Biochemist: The target is a cysteine methyltransferase from Gammaproteobacteria, possibly just one domain of it, and the binder is a nanobody of 117 residues.

Target sequence: MKHDDQLRIYSVLNAIPSGLVTSYGCVATLAQLPRGARQVGRLLSQLPAETTLPWHRVLRADGAIAFPQNSPSYRRQLQQLESEGVTVTQGRVDLSEFGWKG

Starting nanobody: QVQLVESGGGLVQPGGSLRLSCAASRSSSRFLLVGWYRQAPGKERESVASHSFGGSTDYADSVKGRFTISRDNAKNTVYLQMNSLKPEDTAVYYCTTVSLTTVKQSWGQGTQVTVSS

The predicted pose of the binder on its target:
């Protein structure tokens, strides 16, 4: 992934407000990387554990948390979303209610 | 403030090699991205090589297979190994970093690389 693409993805990620969520595909589109949803997912999975970038606000297109239920990453994302007032039901967030449009 | 200091530039014949170094002034700084850009006279600055936090690298097509970016986190130093240099590689080379927390690029002052017979 090119340096400028990574910078744009990080900038989009940093702009997602607390209490709202978006999809990997929306992040990719806003970062001018069409069809880049899988690349966004890979980049976010490589973030350091101590990051303050809000990777937890990024979900699948259907609002699902992308990690296996009962994985440590799933539990961490769920906790961070709930602490921001985002309702998670059976691993899914209602994007009509909590979706960030950019 | 992070200050970046490049070194290792100079004059070299076509086919030669150079190794650029970039030292960050604050050893405690952590970076999401490090990279090298270059700017030839009358041209826009372009990305040459990138090294992500996770270790992935990316290169401009024009340097792929000839240039290698590497990173020494213990020394907070980024390197660019440049092999098989061509006159078209003549430029000022800039080190750049994106901090872990601010998502802002920091830039070095640049080091001149001149490839000429």
């Amino acid at each position: 992934m090119k340096h400028d693409d990574q910078l744009r993805i990080y900038s989009v990620l940093n702009a997602i407000p607390s209490g709202l969520v978006t999809s990997y595909g929306c992040v990719a589109t806003l970062a001018q990387l069409p069809r880049g949803a899988r690349q966004v997912g890979r980049l976010l999975s490589q973030l350091p554990a101590e990051t303050t970038l809000p990777w937890h606000r990024v979900l699948r297109a259907d609002g699902a948390i992308a990690f296996p239920q009962n994985s440590p990453s799933y539990r961490r994302q769920l906790q961070q979303l709930e602490s921001e007032g985002v309702t998670v039901t059976q691993g899914r967030v209602d994007l009509s209610e909590f979706g960030w449009k950019g | 403030q992070v200050q970046l200091v490049e070194s290792g530039g100079g004059l070299v014949q076509p086919g030669g090699s150079l190794r650029l170094s970039c030292a960050a002034s604050r050893s405690s700084s952590r970076f999401l991205l490090v990279g090298w850009y270059r700017q030839a006279p009358g041209k826009e600055r372009e990305s040459v090589a990138s090294h992500s936090f996770g270790g992935s690298t990316d290169y401009a097509d024009s340097v792929k297979g000839r240039f290698t970016i590497s990173r020494d986190n213990a020394k907070n130093t980024v390197y660019l190994q440049m092999n098989s240099l061509k006159p078209e590689d003549t430029a000022v080379y800039y080190c750049t970093t994106v901090s872990l927390t601010t998502v802002k690029q920091s830039w070095g002052q640049g080091t001149q690389v001149t490839v000429s017979s």

Where do they meet?

Structural biologist: At the target's N-terminal helix and a nearby loop. Numbering each chain sequentially, without an antibody scheme, the target's His3 lies against the binder's Leu33, Tyr37 and Ser50. The binder's Arg30, Phe53 and Leu100 reach the target loop around Pro48 and Glu50. All structures and outcomes here come from computation, with no assay behind them.

Biochemist: Does Ser50Gly, in CDR2, give the binder better affinity than it starts with?

Structural biologist: No, predicted affinity is poorer. The binder's Ser50 rests against the target's His3, which glycine hardly reaches. Contacts shift elsewhere too, but removing the side chain probably leaves that histidine less well supported. Ser50 stays.

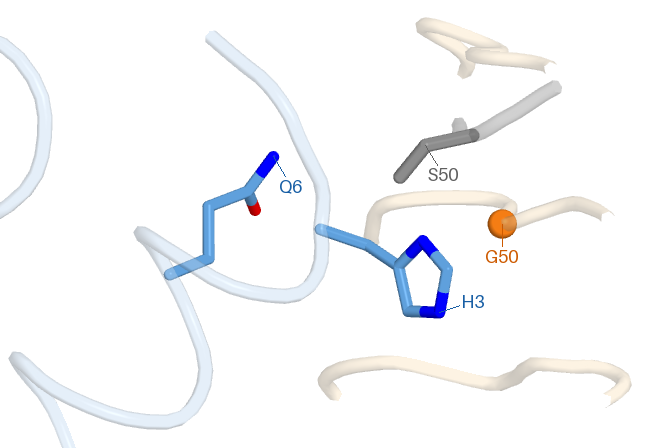
Ser50Gly beside target His3 and Gln6, with the old side chain in gray, the new residue in orange and target residues in blue. Dashes in these pictures mark polar contacts in a single prediction; the text follows the consensus of the predictions, so the two can differ.

Biochemist: What would Ser50Tyr do to target engagement?

Structural biologist: Engagement is predicted to be much weaker. Where serine sits against target His3, tyrosine leaves the complex without a reliable arrangement. I infer that its ring is too large, which, alongside the glycine result, suggests a need for a small side chain.

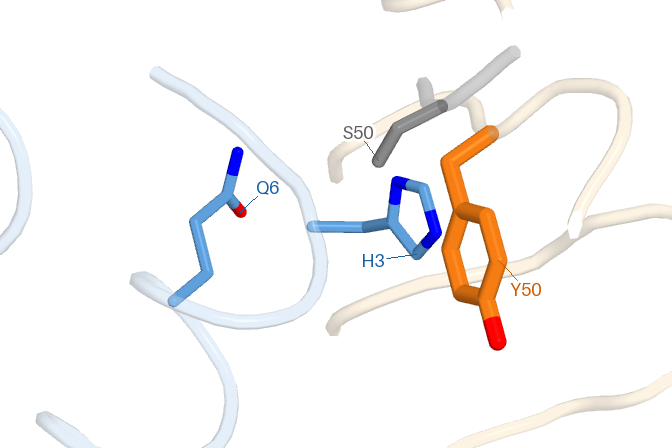
Ser50Tyr with target His3 and Gln6.

Biochemist: Do Arg30Lys and Leu33Met in CDR1, with Ser52Arg in CDR2, improve, impair or maintain binding?

Structural biologist: They greatly impair predicted binding. Beforehand, binder Arg30 forms a salt bridge with target Glu50, binder Leu33 lies against target His3 and Gln6, and binder Ser52 grazes target Gln6 and Gln46. The mutant cannot be placed with confidence, and no single mutation can be blamed.

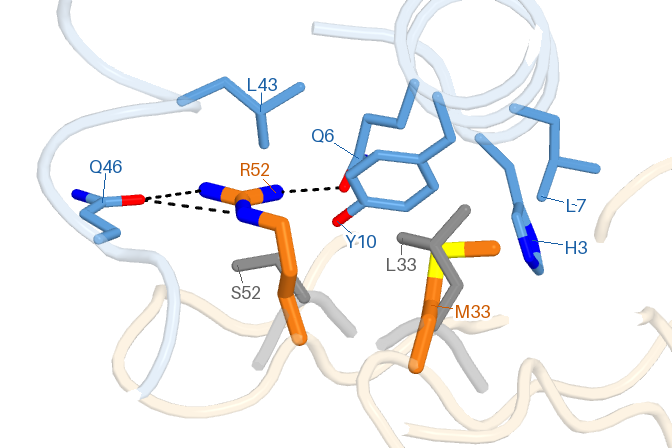
Leu33Met and Ser52Arg among target His3, Gln6, Leu7, Tyr10, Leu43 and Gln46.

Biochemist: Is complex formation favoured or disfavoured by Ser29Leu, Phe53Leu and Lys104Arg together?

Structural biologist: Disfavoured, in the prediction. In CDR2, Phe53 covers target Leu47 and Pro48, whereas leucine only brushes target Gln46 and Pro48. Binder positions 29 and 104 make no lasting contact before or after. Thinner packing on the target loop may be the cost, though the mutations aren't separated. The starting design remains the best so far.

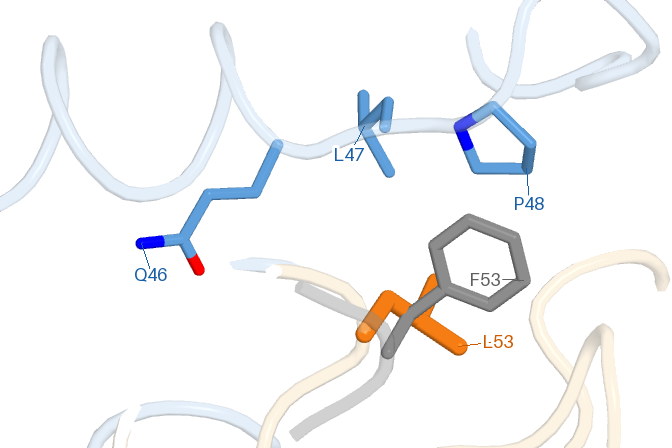
Phe53Leu near target Gln46, Leu47 and Pro48.

Biochemist: Does Val98Glu, in CDR3, give better affinity?

Structural biologist: No, computed affinity is far poorer. The binder's valine touches the target's Leu7, and with glutamate no dependable complex emerges. Burying a charge against that hydrophobic side chain is probably costly.

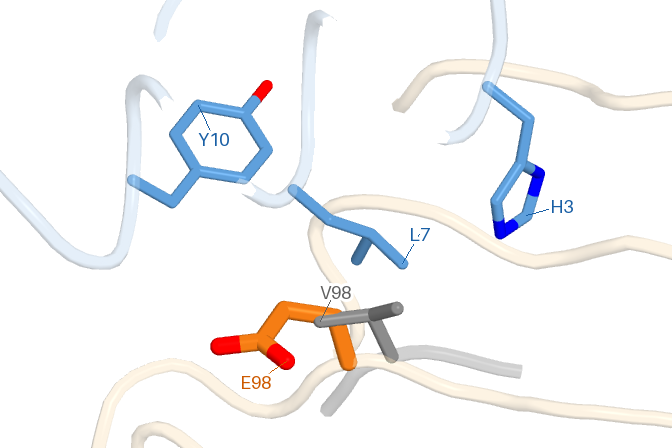
Val98Glu with target His3, Leu7 and Tyr10.

Biochemist: What is the consequence of Val103Asn, also in CDR3, for engagement?

Structural biologist: Probably stronger engagement, as modelled. Valine lies against target Tyr10, Asn14 and Leu53. Asparagine keeps the Leu53 contact and hydrogen bonds to target Thr52, so an amide seems to suit this partly polar spot. This becomes the best design so far.

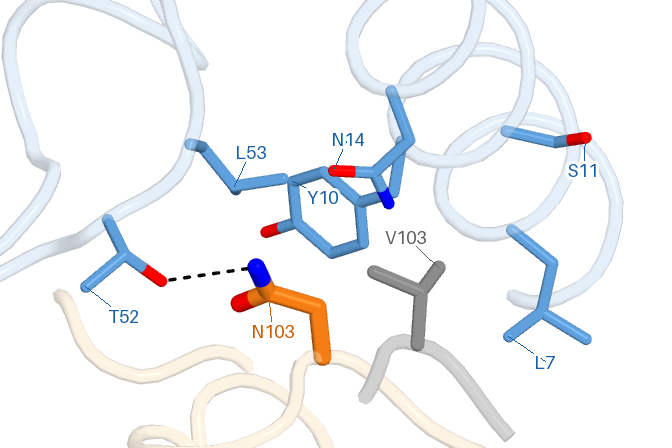
Val103Asn among target Leu7, Tyr10, Ser11, Asn14, Thr52 and Leu53.

Biochemist: On that design, does Thr96Asn in CDR3 improve, impair or maintain binding?

Structural biologist: It is expected to improve binding. Threonine scarcely reaches the target's His3, while asparagine hydrogen bonds to it, plausibly because its polar atoms extend farther from the backbone. Asn96 is carried forward with Asn103.

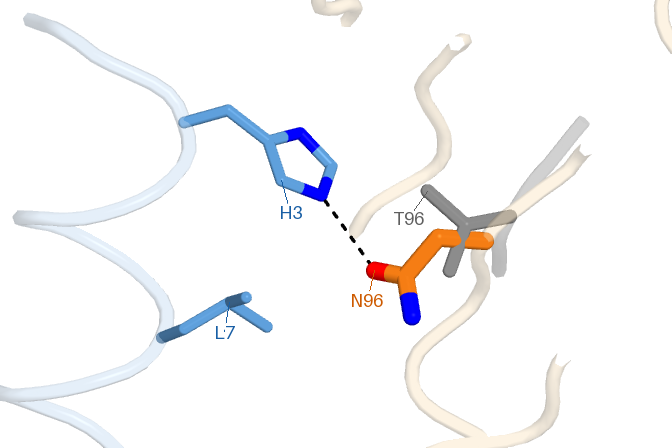
Thr96Asn beside target His3 and Leu7.

Biochemist: Do Ser29Leu, Asn103Val and Gln105Glu together favour or disfavour the complex?

Structural biologist: They strongly disfavour it in the prediction. Binder position 103 returns to the target helix and gives up its bond to target Thr52, while binder Arg30 loses its salt bridge. Binder Glu105 touches target Leu7 as glutamine does, and binder position 29 still has no stable partner. The lost polar bonds and a charge beside leucine could each contribute. None of these mutations is kept.

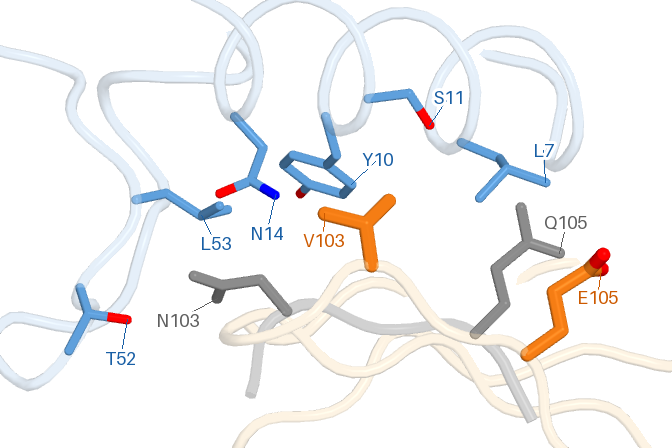
Asn103Val and Gln105Glu with target Leu7, Tyr10, Ser11, Asn14, Thr52 and Leu53.

Biochemist: Does Leu33His give better affinity than the best design so far?

Structural biologist: No, much poorer predicted affinity. The binder's Leu33 now nestles among target His3, Gln6, Leu7 and Tyr10, and histidine yields no trustworthy placement. A rigid, polar ring probably fits badly where leucine follows the helix surface.

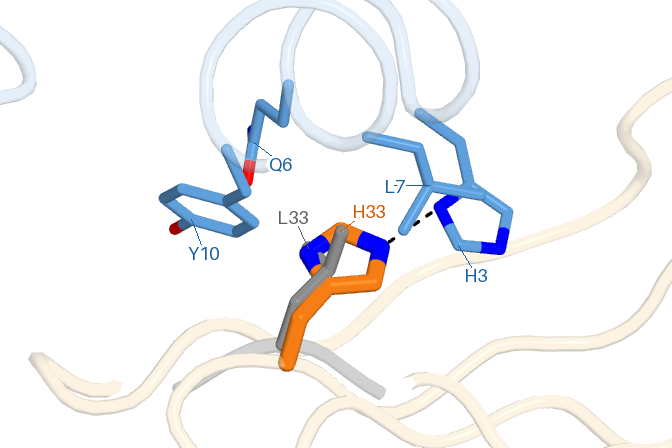
Leu33His with target His3, Gln6, Leu7 and Tyr10.

Biochemist: How would Ser52His, Phe53Ile and Gln105Phe together affect engagement?

Structural biologist: Stronger engagement is predicted. Unlike the barely engaged serine, binder His52 hydrogen bonds to target Tyr10 and leans on target Gln46. Binder Ile53 keeps the contact with target Pro48. In CDR3, Phe105 retains target Leu7 and adds Tyr10 and Ser11. Both the new bond and the aromatic cover over the helix may help, but the credit belongs to the set. All three join the best design so far.

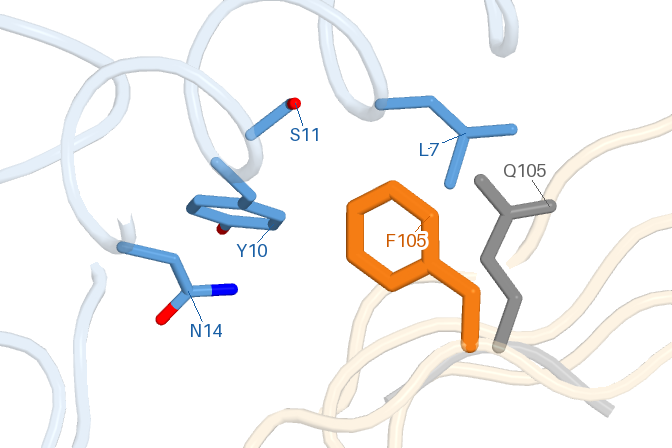
Gln105Phe beside target Leu7, Tyr10, Ser11 and Asn14.

Biochemist: Would Leu33Ile improve, impair or maintain binding?

Structural biologist: It sharply impairs computed binding. Isoleucine keeps target His3, Gln6 and Tyr10 but loses Leu7, and a hydrogen bond that binder Ser50 now makes to target His3 disappears. New contacts elsewhere don't compensate. Branching closer to the backbone may spoil the fit, so hydrophobicity alone seems insufficient. Leu33 stays.

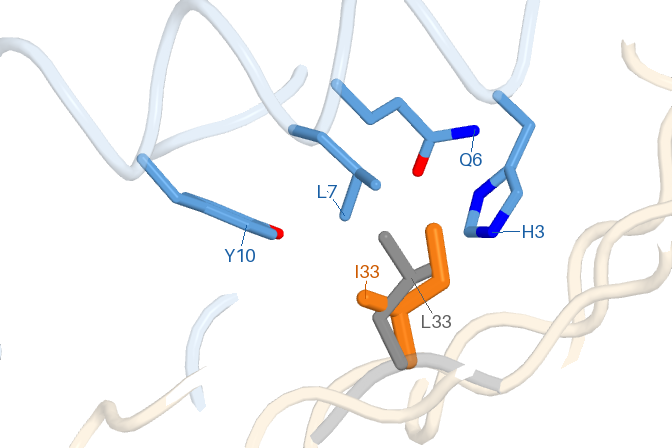
Leu33Ile with target His3, Gln6, Leu7 and Tyr10.

Biochemist: Is complex formation favoured or disfavoured by Leu32Ile, next door in CDR1?

Structural biologist: Neither; it is predicted to be about the same. Both side chains touch target Tyr10, Leu47 and Leu53, so this hydrophobic patch apparently accepts either shape. Binder Val98 also picks up target Tyr10, without clear benefit. Leu32 is retained.

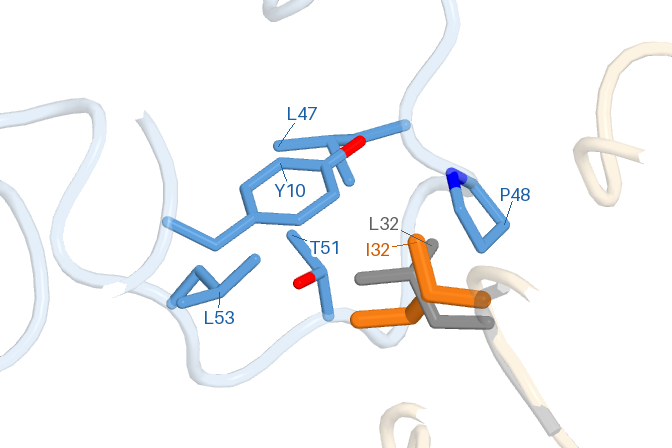
Leu32Ile among target Tyr10, Leu47, Pro48, Thr51 and Leu53.

Biochemist: Does Leu32Phe give better affinity?

Structural biologist: No, far poorer modelled affinity. Leucine fits between target Tyr10, Leu47 and Leu53, but the phenylalanine design finds no convincing position. The patch seems to have room for leucine or isoleucine, but not for an aromatic ring.

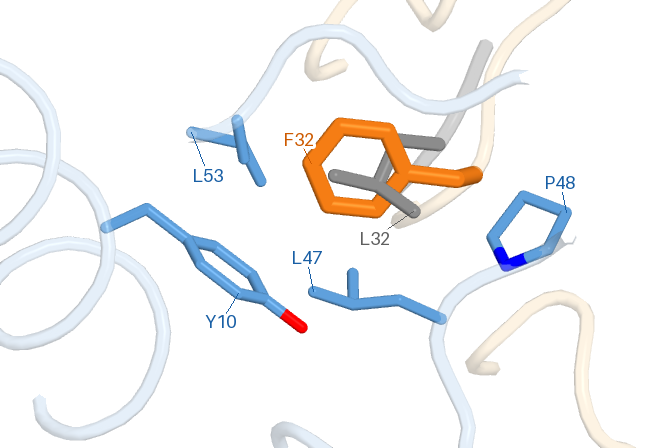
Leu32Phe with target Tyr10, Leu47, Pro48 and Leu53.

Biochemist: What do you expect for engagement from Arg30Asn, Ile53Trp and Asn103Tyr?

Structural biologist: Much weaker engagement, by the prediction. Binder Asn30 lacks the salt bridge to target Glu50, while binder Trp53 still meets target Pro48. Binder Tyr103 hydrogen bonds to target Thr51 and the Thr52 backbone, but the bond to target Asn14 goes, and binder Phe105 loses target Tyr10 and Ser11. Added bulk may pull CDR3 off the helix, though no mutation is isolated. The design is set aside.

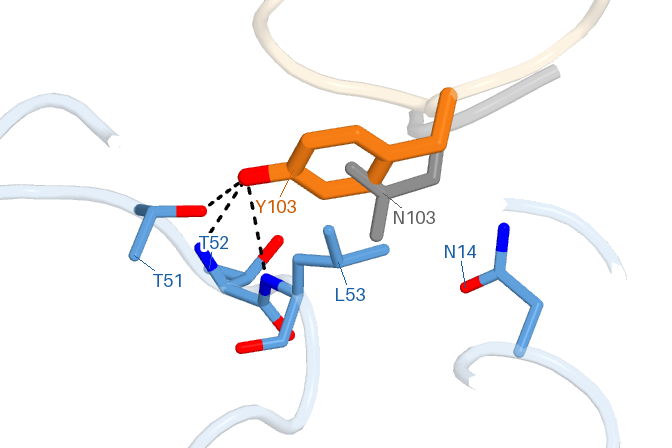
Asn103Tyr near target Asn14, Thr51, Thr52 and Leu53.

Biochemist: Does Asn103Leu alone improve, impair or maintain binding?

Structural biologist: It is expected to impair binding severely. Leucine touches target Asn14 and Leu53, but gives up asparagine's hydrogen bond to target Thr52 and its backbone hydrogen bond with Asn14. Binder Leu33 and Phe105 both lose target Tyr10. I infer that asparagine's bonds also hold neighbouring binder residues in place, and it stays.

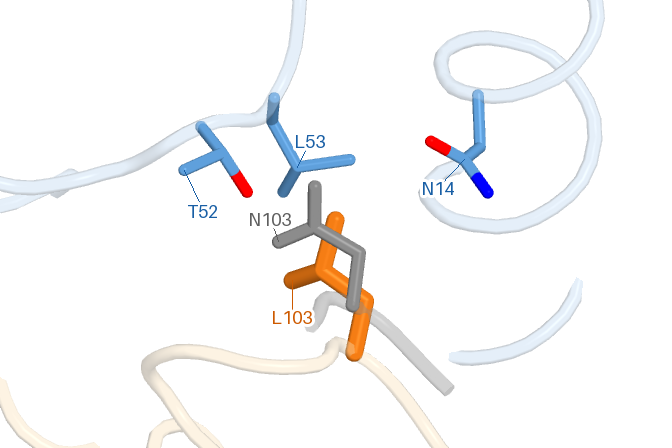
Asn103Leu with target Asn14, Thr52 and Leu53.

Biochemist: Does Arg30His favour or disfavour the complex?

Structural biologist: Neither; computed complex formation is essentially unchanged. The salt bridge to target Glu50 disappears, and histidine makes no persistent contact in its place. That bridge may be worth little, as is common when water competes for the charges. Arg30 is retained.

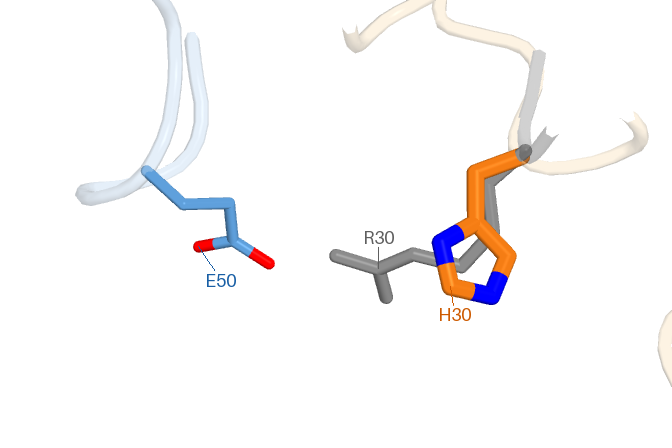
Arg30His and target Glu50.

Biochemist: Does Gly35Phe, in CDR1, give better affinity?

Structural biologist: No, predicted affinity is far poorer. Glycine only skims target His3, whereas phenylalanine contacts target His3, Asp4 and Leu7. However, the binder's framework Tyr37 loses its packing against His3 and Asp4 and its hydrogen bond to Asp4. The new ring appears to displace a more useful neighbour, so Gly35 stays.

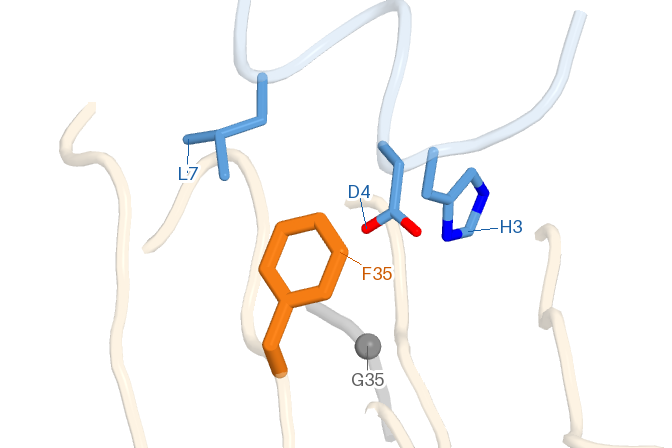
Gly35Phe beside target His3, Asp4 and Leu7.

Biochemist: Would Asn96Thr improve, impair or maintain binding?

Structural biologist: It impairs predicted binding. Restoring threonine reduces the hydrogen bond with target His3 to a glancing touch, and binder Ser50 loses its own bond to that histidine. Binder Ser47 gains one, evidently without making up the difference. This agrees with the earlier Thr96Asn result, and Asn96 stays.

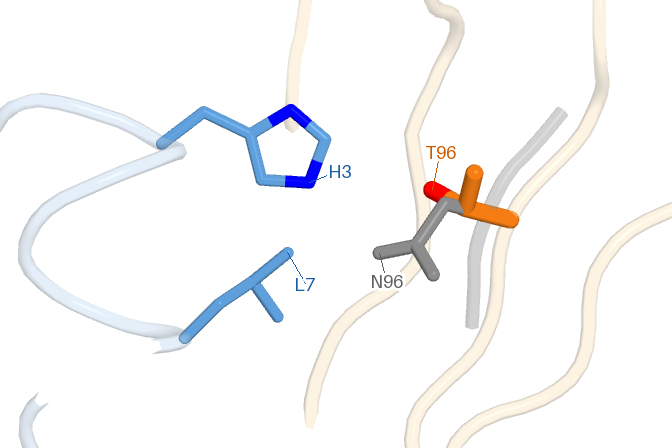
Asn96Thr with target His3 and Leu7.

Biochemist: Which design is best overall?

Structural biologist: The one carrying Ser52His, Phe53Ile, Thr96Asn, Val103Asn and Gln105Phe. Its predicted binding is far better than the starting design's, and its interface is modelled with confidence.

Final nanobody: QVQLVESGGGLVQPGGSLRLSCAASRSSSRFLLVGWYRQAPGKERESVASHHIGGSTDYADSVKGRFTISRDNAKNTVYLQMNSLKPEDTAVYYCNTVSLTTNKFSWGQGTQVTVSS

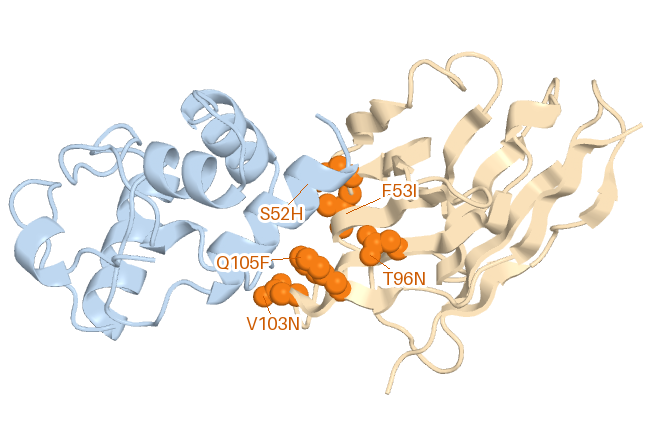
The whole final complex, with the target pale blue, the binder pale orange and side chains that differ from the start as orange spheres.

Biochemist: So what does this target want from a binder?

Structural biologist: The predictions favour closely fitted hydrophobic side chains flanked by compact hydrogen bonding ones. On the binder, that means leucine at 33 against the target helix, leucine or isoleucine at 32 between helix and loop, and valine at 98 beside target Leu7. Binder Ser50 and Asn96 bond to target His3, with binder Gly35 apparently leaving room for Tyr37 to reach target Asp4. Binder Asn103 links target Asn14 and Thr52. The binder's His52, Ile53 and Phe105 are favoured as a group, while its Arg30 salt bridge looks dispensable.

They argue against large rings at binder positions 32, 35 and 50, glycine at 50, histidine or isoleucine at 33, a negative charge at 98, and hydrophobic replacements at 103. A side chain that adds contacts can still lower predicted binding when its neighbours lose theirs.